# Mutating an antibody Fv against a DUF3240 family protein

Target, a DUF3240 family protein from Sulfuricurvum sp.: MTQERQLITIIVTPNIEETIVDWLLEKPGVDRFVSYQVKSYNKDHSGYSPLERVTGWKRKTALRVLFPSEQMPEVIRELKLNFANSGIYYRVTPFLDDGII

Starting Fv: VH: DVQLQESGPSLVKPSQTLSLTCSVTGDSIALFSASWIRKFPGNRLEYMGYVNLGGSTRYNPSLKSRISITRDTSKNQYYLDLNSVTTEDTATYYCANILPGYWGQGTLVTVSA VL: DIVLTQSPATLSVTPGNSVSLSCRASQSPDYNVHWYQQKSHESPRLLIKATSRRASGIPSRFSGSGSGTDFTLSINSVETEDFGMYFCQQEVGGLITFGGGTKLEIK

The two are predicted to dock like this:
């Protein structure tokens, strides 16, 4: 109960993916996390490349990382400063359980 | 642990550019965002600016026309250039991380004719 | 821009006594106020982060509190190694600023 955890989902552009992955790997208490490719849809297509205007979406990477709830405010503070102006979107959600079988 | 070491000249003439280097080393070297902070003779601290992990910079508005902070991540080195210095720029210059919990030992730079 | 005003500028204390150092912000920094100690000939050391959380290795005689625009660093039973400069710091708006500092000296 005192080890309640939260899941942060971080949506990044490809050009900063390696940097944020390396940053996450150096944080205390992060043993594993996953990434996956996402299609980012926006009603406003300004700033789309010619390819993106054809496909209708931007390619991005989602990173999903667990942290203890008490650590999450500091994680977000660090994320905001270290990656300001990098076009990152994040969300934090409750997390119930995990395990390895 | 992370270790920070400032290097550069200790004496600079007025109107010249002050150039300092911060070298980052350690057993568990992580990606490092860097900031420069200076301490004036009256014990006042001034946060000069930073370069973050994404490569974005932000400078103290009082310095923004004179300051440049750059990095070479392959060397784990961070650089401060301060143009057109005057005697009022005499201070101890520290490099630190962006949320300054790790500080270098500092280097005193005197600006005088 | 948020201005941090520290008071008093100098605080003289006999070892063993307790003190409180004030940091006032011109507008709320949302609990993102941090405290540093700088002893003579040393680099600053982080004492307190986020208003009240002691940094690793900091003795329990150091404590922080505050809300809104008023923040306090307390030192219970000051020891001789505690003399030096103390600074508060904030980071709202993405650019970090420091207070003017309080010098803690032996009475």
């Amino acid at each position: 109960m005192t080890q309640e955890r939260q899941l942060i989902t971080i949506i990044v552009t490809p050009n900063i993916e390696e940097t944020i992955v390396d940053w996450l790997l150096e944080k205390p208490g992060v043993d594993r996390f996953v990434s996956y490719q996402v299609k980012s849809y926006n009603k406003d297509h300004s700033g789309y490349s010619p390819l993106e205007r054809v496909t209708g979406w931007k390619r991005k990477t989602a990173l999903r990382v667990l942290f203890p709830s008490e650590q999450m405010p500091e994680v977000i503070r660090e994320l905001k400063l270290n990656f300001a102006n990098s076009g990152i979107y994040y969300r934090v959600t409750p997390f119930l359980d995990d395990g390895i079988i | 642990d992370v270790q920070l070491q400032e290097s550069g000249p200790s004496l600079v003439k007025p109107s010249q550019t002050l150039s300092l280097t911060c070298s980052v080393t350690g057993d568990s070297i992580a990606l490092f965002s860097a900031s420069w902070i200076r301490k004036f003779p009256g014990n006042r601290l001034e946060y000069m600016g930073y370069v973050n992990l994404g490569g974005s910079t932000r400078y103290n508005p009082s310095l923004k026309s004179r300051i440049s902070i750059t990095r070479d991540t392959s060397k784990n080195q961070y650089y401060l250039d301060l143009n057109s210095v005057t005697t009022e720029d005499t201070a101890t210059y520290y490099c630190a991380n962006i949320l300054p919990g790790y500080w270098g030992q500092g280097t005193l730079v005197t600006v005088s004719a | 821009d948020i201005v941090l005003t520290q008071s008093p500028a100098t605080l003289s204390v006999t070892p063993g006594n307790s003190v409180s150092l004030s940091c006032r912000a011109s507008q709320s920094p949302d609990y993102n106020v941090h405290w540093y100690q700088q002893k003579s000939h040393e680099s600053p050391r982080l004492l307190i982060k986020a208003t009240s959380r002691r940094a690793s290795g900091i003795p329990s005689r150091f404590s922080g509190s505050g809300s809104g625009t008023d923040f306090t660093l307390s030192i219970n039973s000051v020891e001789t190694e505690d003399f030096g400069m103390y600074f508060c710091q904030q980071e709202v708006g993405g650019l970090i600023t420091f207070g003017g500092g309080t010098k803690l000296e032996i009475k």

Antibody residues are marked HC (heavy chain) or LC (light chain), and unmarked residues belong to the target. Numbering is sequential along each chain.

The site was largely helical. In the starting design, HC Ser33, HC Asn52, HC Leu53 and HC Gly54 hydrogen-bonded to Asn82, and HC Leu53 also lay against Trp23 and Phe83. HC Ile98 and HC Leu99 covered Leu81. LC His34 and LC Glu91 held Arg77, while LC Lys49 paired with Glu74.

All structures and binding effects here are predictions and may be mistaken. Each mutant was made from and compared with the current lead, initially the starting design.

## 1. HC Asn52Tyr, HC Leu99Gln, LC Gly94Tyr

Predicted affinity fell with these mutations in CDR-H2, CDR-H3 and CDR-L3. HC Asn52 had hydrogen-bonded to the backbone of Leu81, Asn82 and Ala84, and HC Leu99 had rested on Arg77, Glu78 and Leu81. The mutant could not be placed reliably, perhaps because both sets of contacts were disturbed.

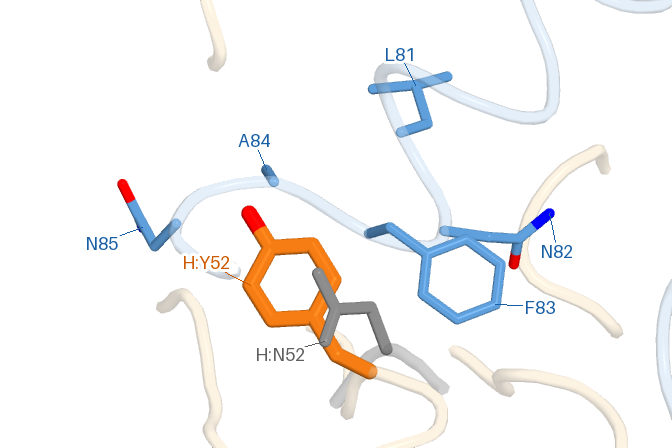
HC Asn52Tyr overlaid on the lead's pose, with the old side chain gray, the new one orange and target residues Leu81 to Asn85 blue. Here and below, any dashes link polar atoms that lie close in one sampled model; only those that persist from model to model count as bonds in the text.

## 2. HC Ala30Thr, HC Ile98Leu

This CDR-H1 and CDR-H3 pair lowered predicted affinity. HC Ala30 had made no lasting contact, whereas HC Ile98 had touched Leu81. Different branching might have altered that fit, but the binding mode was uncertain and neither mutation could be singled out.

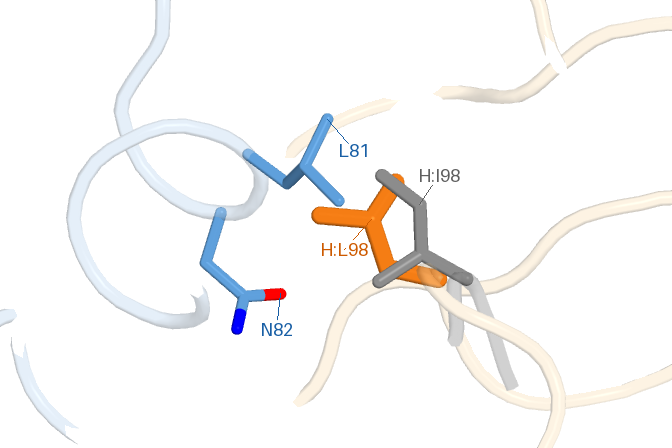
HC Ile98Leu overlaid on the lead's pose, beside Leu81 and Asn82.

## 3. HC Ser56Asn

Asparagine at this CDR-H2 position raised predicted affinity, and the mutant became the current lead. Serine had hydrogen-bonded to the Ala84 backbone. Asparagine kept that bond, added others to the Asn85 backbone and to Ser86, and lay against Asn85. Its longer amide side chain, both donor and acceptor, apparently suited this polar target loop.

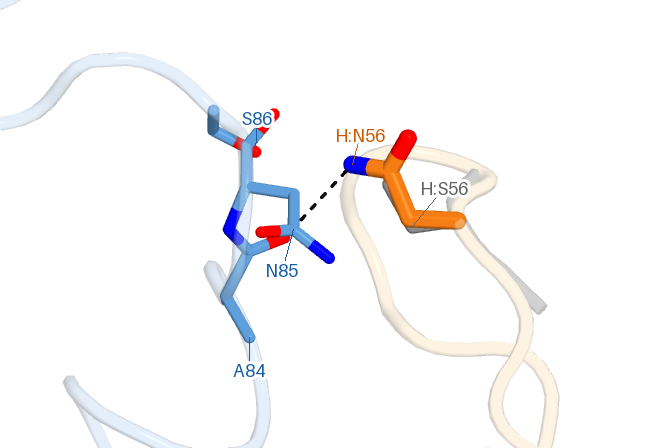
HC Ser56Asn with Ala84, Asn85 and Ser86.

## 4. HC Ile98Leu, LC Glu91Asp

Predicted affinity held steady after these conservative CDR3 mutations, so the lead was unchanged. HC Leu98 still met Leu81, and LC Asp91 kept the Arg77 salt bridge while also touching Leu81. Leucine's acceptance here cast some suspicion on HC Ala30Thr in mutant 2, although the backgrounds differed.

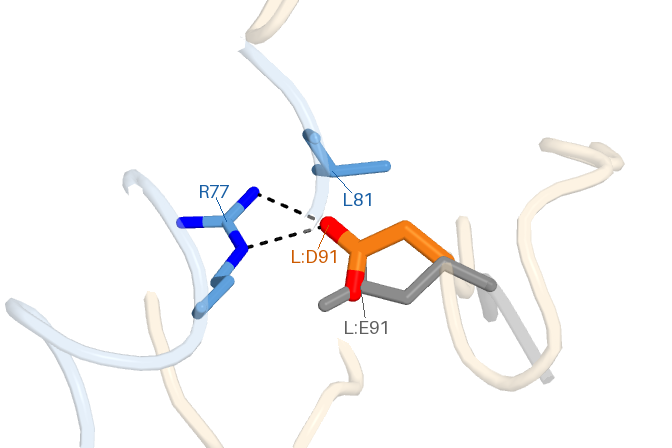
LC Glu91Asp with Arg77 and Leu81.

## 5. HC Asn56Thr, HC Leu99Asn, LC Asn32Trp

Together these caused a steep fall in predicted affinity, and no dependable pose emerged. Threonine may have lacked the reach for Asn85 and Ser86, while HC Asn99 offered Leu81 less nonpolar surface. In CDR-L1, a bulky tryptophan replaced a residue that had only grazed Arg77. Any of these could have contributed.

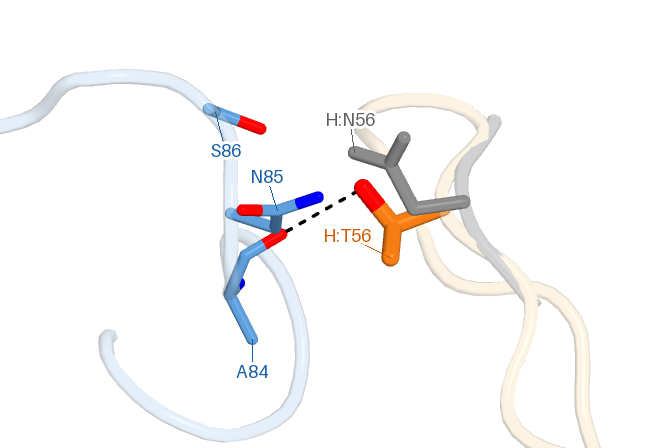
HC Asn56Thr beside Ala84, Asn85 and Ser86.

## 6. HC Ala30Pro, HC Leu53Val

Predicted affinity dropped sharply with this pair. HC Leu53 in CDR-H2 had nestled against Trp23, Asn82 and Phe83. Valine may have been too short for that patch, or proline may have distorted CDR-H1; the modelled complex was too uncertain to say.

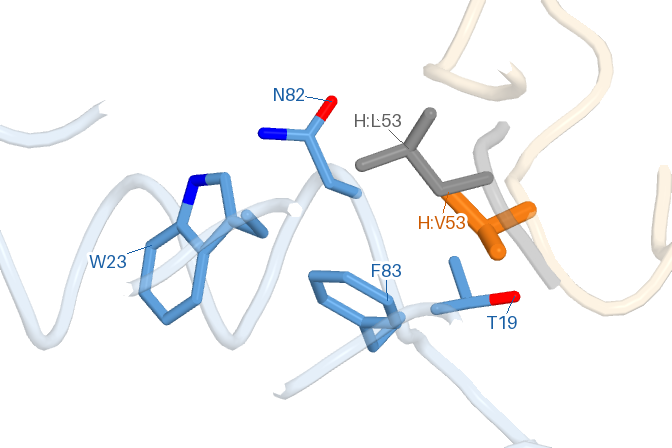
HC Leu53Val with Thr19, Trp23, Asn82 and Phe83.

## 7. HC Leu53Glu

This mutation alone sent predicted affinity far below the lead's and left no trustworthy pose. Leucine had given Trp23 and Phe83 a hydrophobic partner. A carboxylate would have to shed water to sit against those rings, which probably explained the loss.

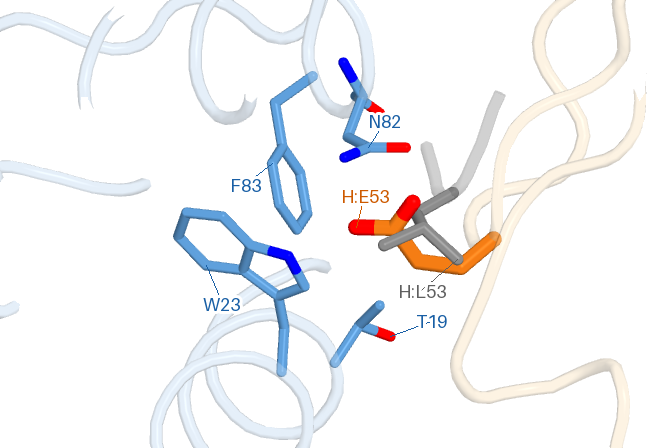
HC Leu53Glu overlaid on the lead's pose, near Trp23, Asn82 and Phe83.

## 8. HC Ser33Gly, HC Tyr50Phe

Removing a hydroxyl from each of CDR-H1 and CDR-H2 greatly reduced predicted affinity. HC Ser33 had hydrogen-bonded to Asn82, while HC Tyr50 had merely brushed Leu81 and Ala84. Losing the serine's bond was a plausible cause, but with the pose unresolved, a supporting role for the tyrosine remained possible.

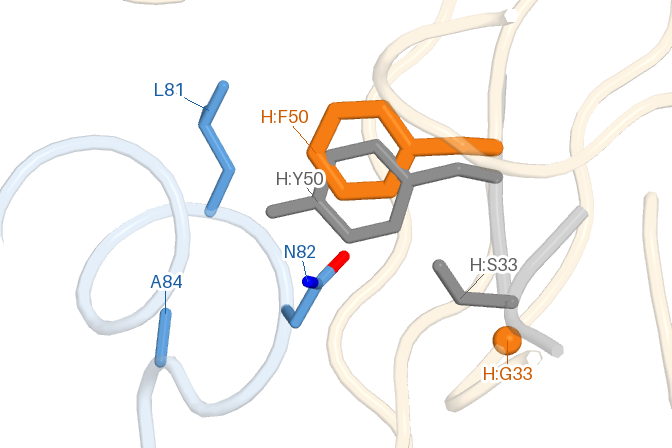
HC Tyr50Phe and HC Ser33Gly with Leu81, Asn82 and Ala84.

## 9. HC Ile98Ala, LC Gly94Ser

A large fall in predicted affinity followed these CDR3 mutations, and the Fv found no convincing position. HC Ile98 had pressed against Leu81, which LC Gly94 had scarcely reached. Alanine may have left a gap there, or serine may have disturbed CDR-L3.

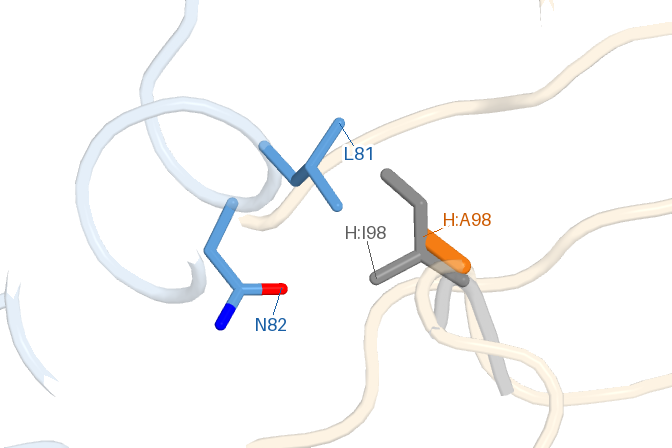
HC Ile98Ala beside Leu81 and Asn82.

## 10. HC Tyr50Leu, HC Leu53Tyr

Exchanging these CDR-H2 residues cut predicted affinity heavily and left the pose in doubt. Tyrosine may have been too large for leucine's place against Trp23 and Phe83. Removing the HC Tyr50 ring could also have changed how the loop was supported.

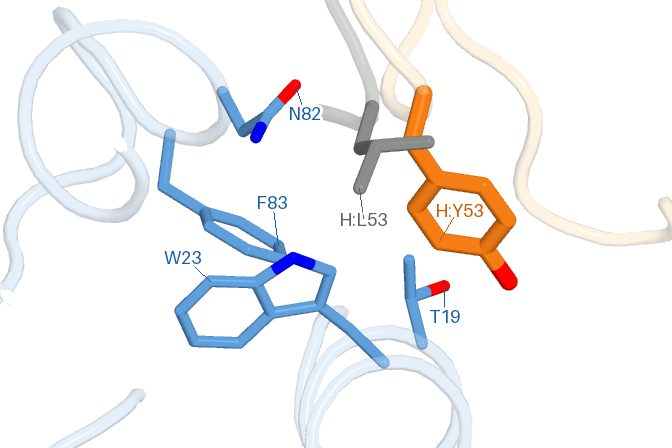
HC Leu53Tyr overlaid on the lead's pose, near Trp23, Asn82 and Phe83.

## 11. HC Leu31Ser, LC Glu91Asp, LC Gly94Val

This combination left predicted affinity about level and was not adopted. In CDR-H1, HC Ser31 traded leucine's packing against Asp22 and Glu26 for hydrogen bonds to Glu26. LC Asp91 preserved the Arg77 salt bridge, and LC Val94 made no consistent target contact.

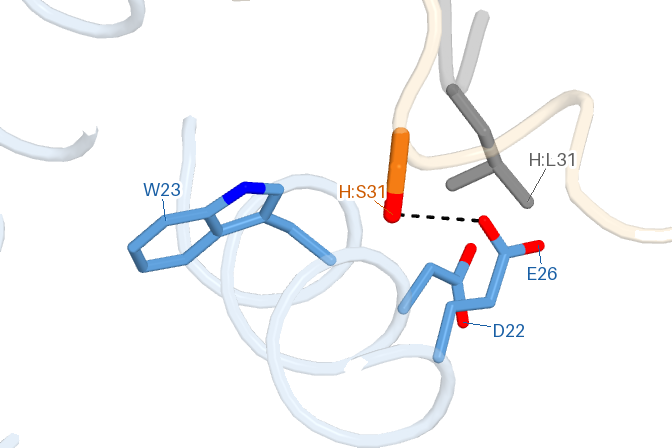
HC Leu31Ser with Asp22, Trp23 and Glu26.

## 12. HC Tyr50Gly, HC Gly54Ser, HC Leu99Ile

Predicted affinity fell a long way with these mutations, and no reliable complex was obtained. HC Gly54 had shared a backbone hydrogen bond with Asn82, and HC Leu99 had lain along the helix at Arg77, Glu78 and Leu81. Isoleucine may have fitted that helix poorly, or losing the tyrosine side chain may have loosened CDR-H2.

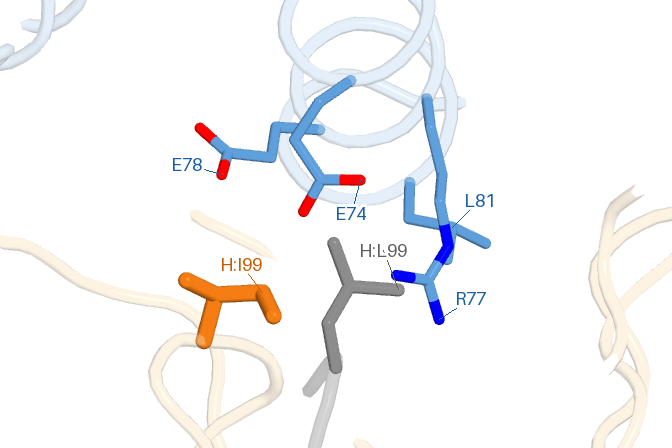
HC Leu99Ile overlaid on the lead's pose, with Glu74, Arg77, Glu78 and Leu81.

## 13. HC Leu31Ser, LC Glu91Asp

With this pair predicted affinity rose, giving a new current lead. HC Ser31 hydrogen-bonded to Glu26 and sat against it and Trp23, plausibly suiting that acidic edge better than leucine. LC Asp91 kept the Arg77 salt bridge and touched Leu81. Their shares could not be separated, but mutant 11 differed only by LC Gly94Val, so that valine had evidently cancelled the gain.

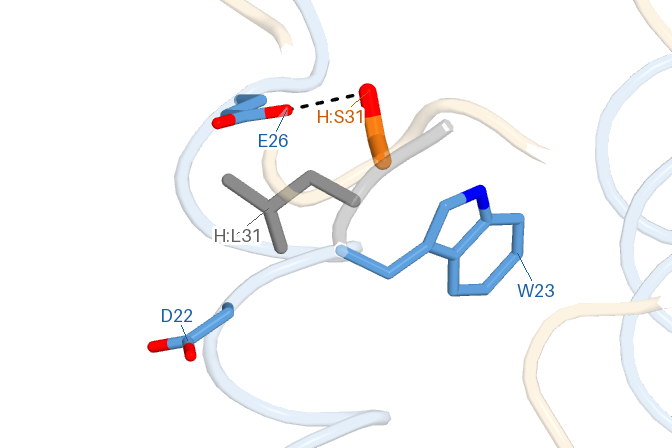
HC Leu31Ser beside Asp22, Trp23 and Glu26.

## 14. HC Gly54Ile, LC Tyr31Arg, LC Arg53Lys

These mutations increased predicted affinity, and all were carried forward. HC Ile54 gave up glycine's backbone bond to Asn82 but reached Ile16, Phe83 and Ser86. Nearby, HC Asn56 lost its Asn85 packing and its bond to Ser86.

In CDR-L2, the LC Arg53 salt bridge to Glu74 gave way to a faint lysine contact with Glu70, while LC position 31 in CDR-L1 stayed off the target. The new hydrophobic packing may have outweighed the losses, though it was not tested alone.

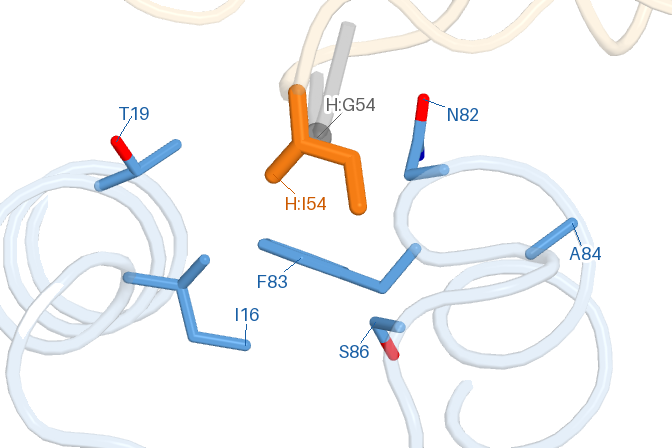
HC Gly54Ile with Ile16, Thr19, Asn82, Phe83, Ala84 and Ser86.

## 15. HC Ser33Tyr, HC Leu99Asp

Predicted affinity plunged with this pair, and the binding mode became unclear. Tyrosine probably crowded the spot where serine had bonded to Asn82. Aspartate put a negative charge where leucine had met the acidic Glu78 and nonpolar Leu81. Either might have been enough.

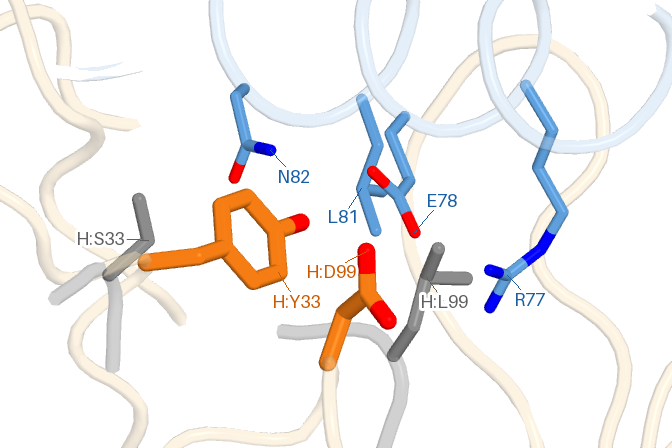
HC Leu99Asp and HC Ser33Tyr with Arg77, Glu78, Leu81 and Asn82.

## 16. LC Gly93Gln

This CDR-L3 mutation made little difference to predicted affinity and was not kept. Neither glycine nor glutamine engaged the target consistently, which fitted the neutral result.

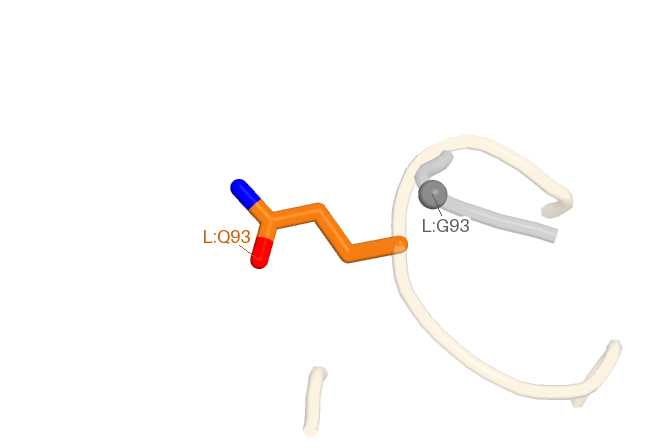
LC Gly93Gln, with no target residue near enough to draw.

## 17. HC Gly101Glu, LC Val33Leu

Predicted affinity rose with these CDR-H3 and CDR-L1 mutations, and the mutant became the current lead. Neither position held a stable target contact before or after, so their contacts did not explain the gain. An indirect effect on loop shape was possible.

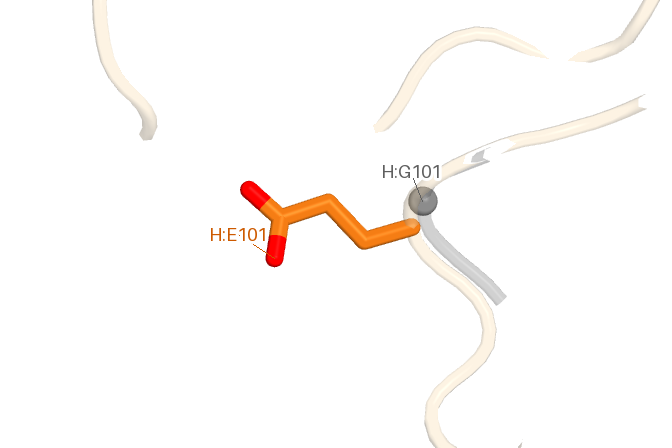
HC Gly101Glu, with no target residue near enough to draw.

## The final lead and what the target favored

Mutant 17 was the best design overall: VH: DVQLQESGPSLVKPSQTLSLTCSVTGDSIASFSASWIRKFPGNRLEYMGYVNLIGNTRYNPSLKSRISITRDTSKNQYYLDLNSVTTEDTATYYCANILPEYWGQGTLVTVSA VL: DIVLTQSPATLSVTPGNSVSLSCRASQSPDRNLHWYQQKSHESPRLLIKATSKRASGIPSRFSGSGSGTDFTLSINSVETEDFGMYFCQQDVGGLITFGGGTKLEIK

It carried HC Leu31Ser, HC Gly54Ile, HC Ser56Asn and HC Gly101Glu, together with LC Tyr31Arg, LC Val33Leu, LC Arg53Lys and LC Glu91Asp. Its predicted affinity was far above the starting design's, and its interface was modelled with confidence. In this complex, LC Lys53 formed a salt bridge with Glu74.

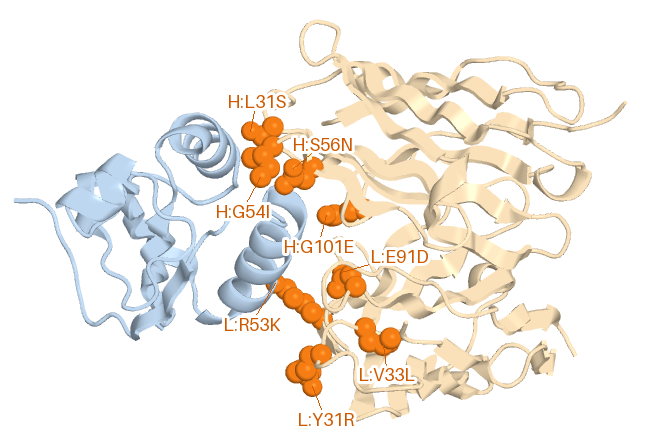
The final complex, with the target pale blue, the Fv pale orange and side chains that differ from the start as orange spheres.

The predictions favored aliphatic side chains on two hydrophobic patches: HC Leu53 and HC Ile54 over Ile16, Trp23 and Phe83, and HC Ile98 and HC Leu99 along the helix at Leu81 and Arg77. Around these they favored compact hydrogen-bonding residues, with HC Ser33 and HC Asn52 at Asn82, HC Asn56 at the Ala84 and Asn85 backbone, and HC Ser31 near Trp23 and Glu26. The light chain supplied complementary charges: an acid at LC position 91 for Arg77, and bases at LC positions 49 and 53 for Glu74.

The clearest things to avoid were an acid at HC position 53 and valine in place of LC Gly94. Predicted affinity also fell in every mutant that altered HC positions 30, 33, 50, 52 or 99, put valine or tyrosine at HC position 53, or shortened HC Ile98 to alanine. Those mutations always came with others, so the case against each one was less certain.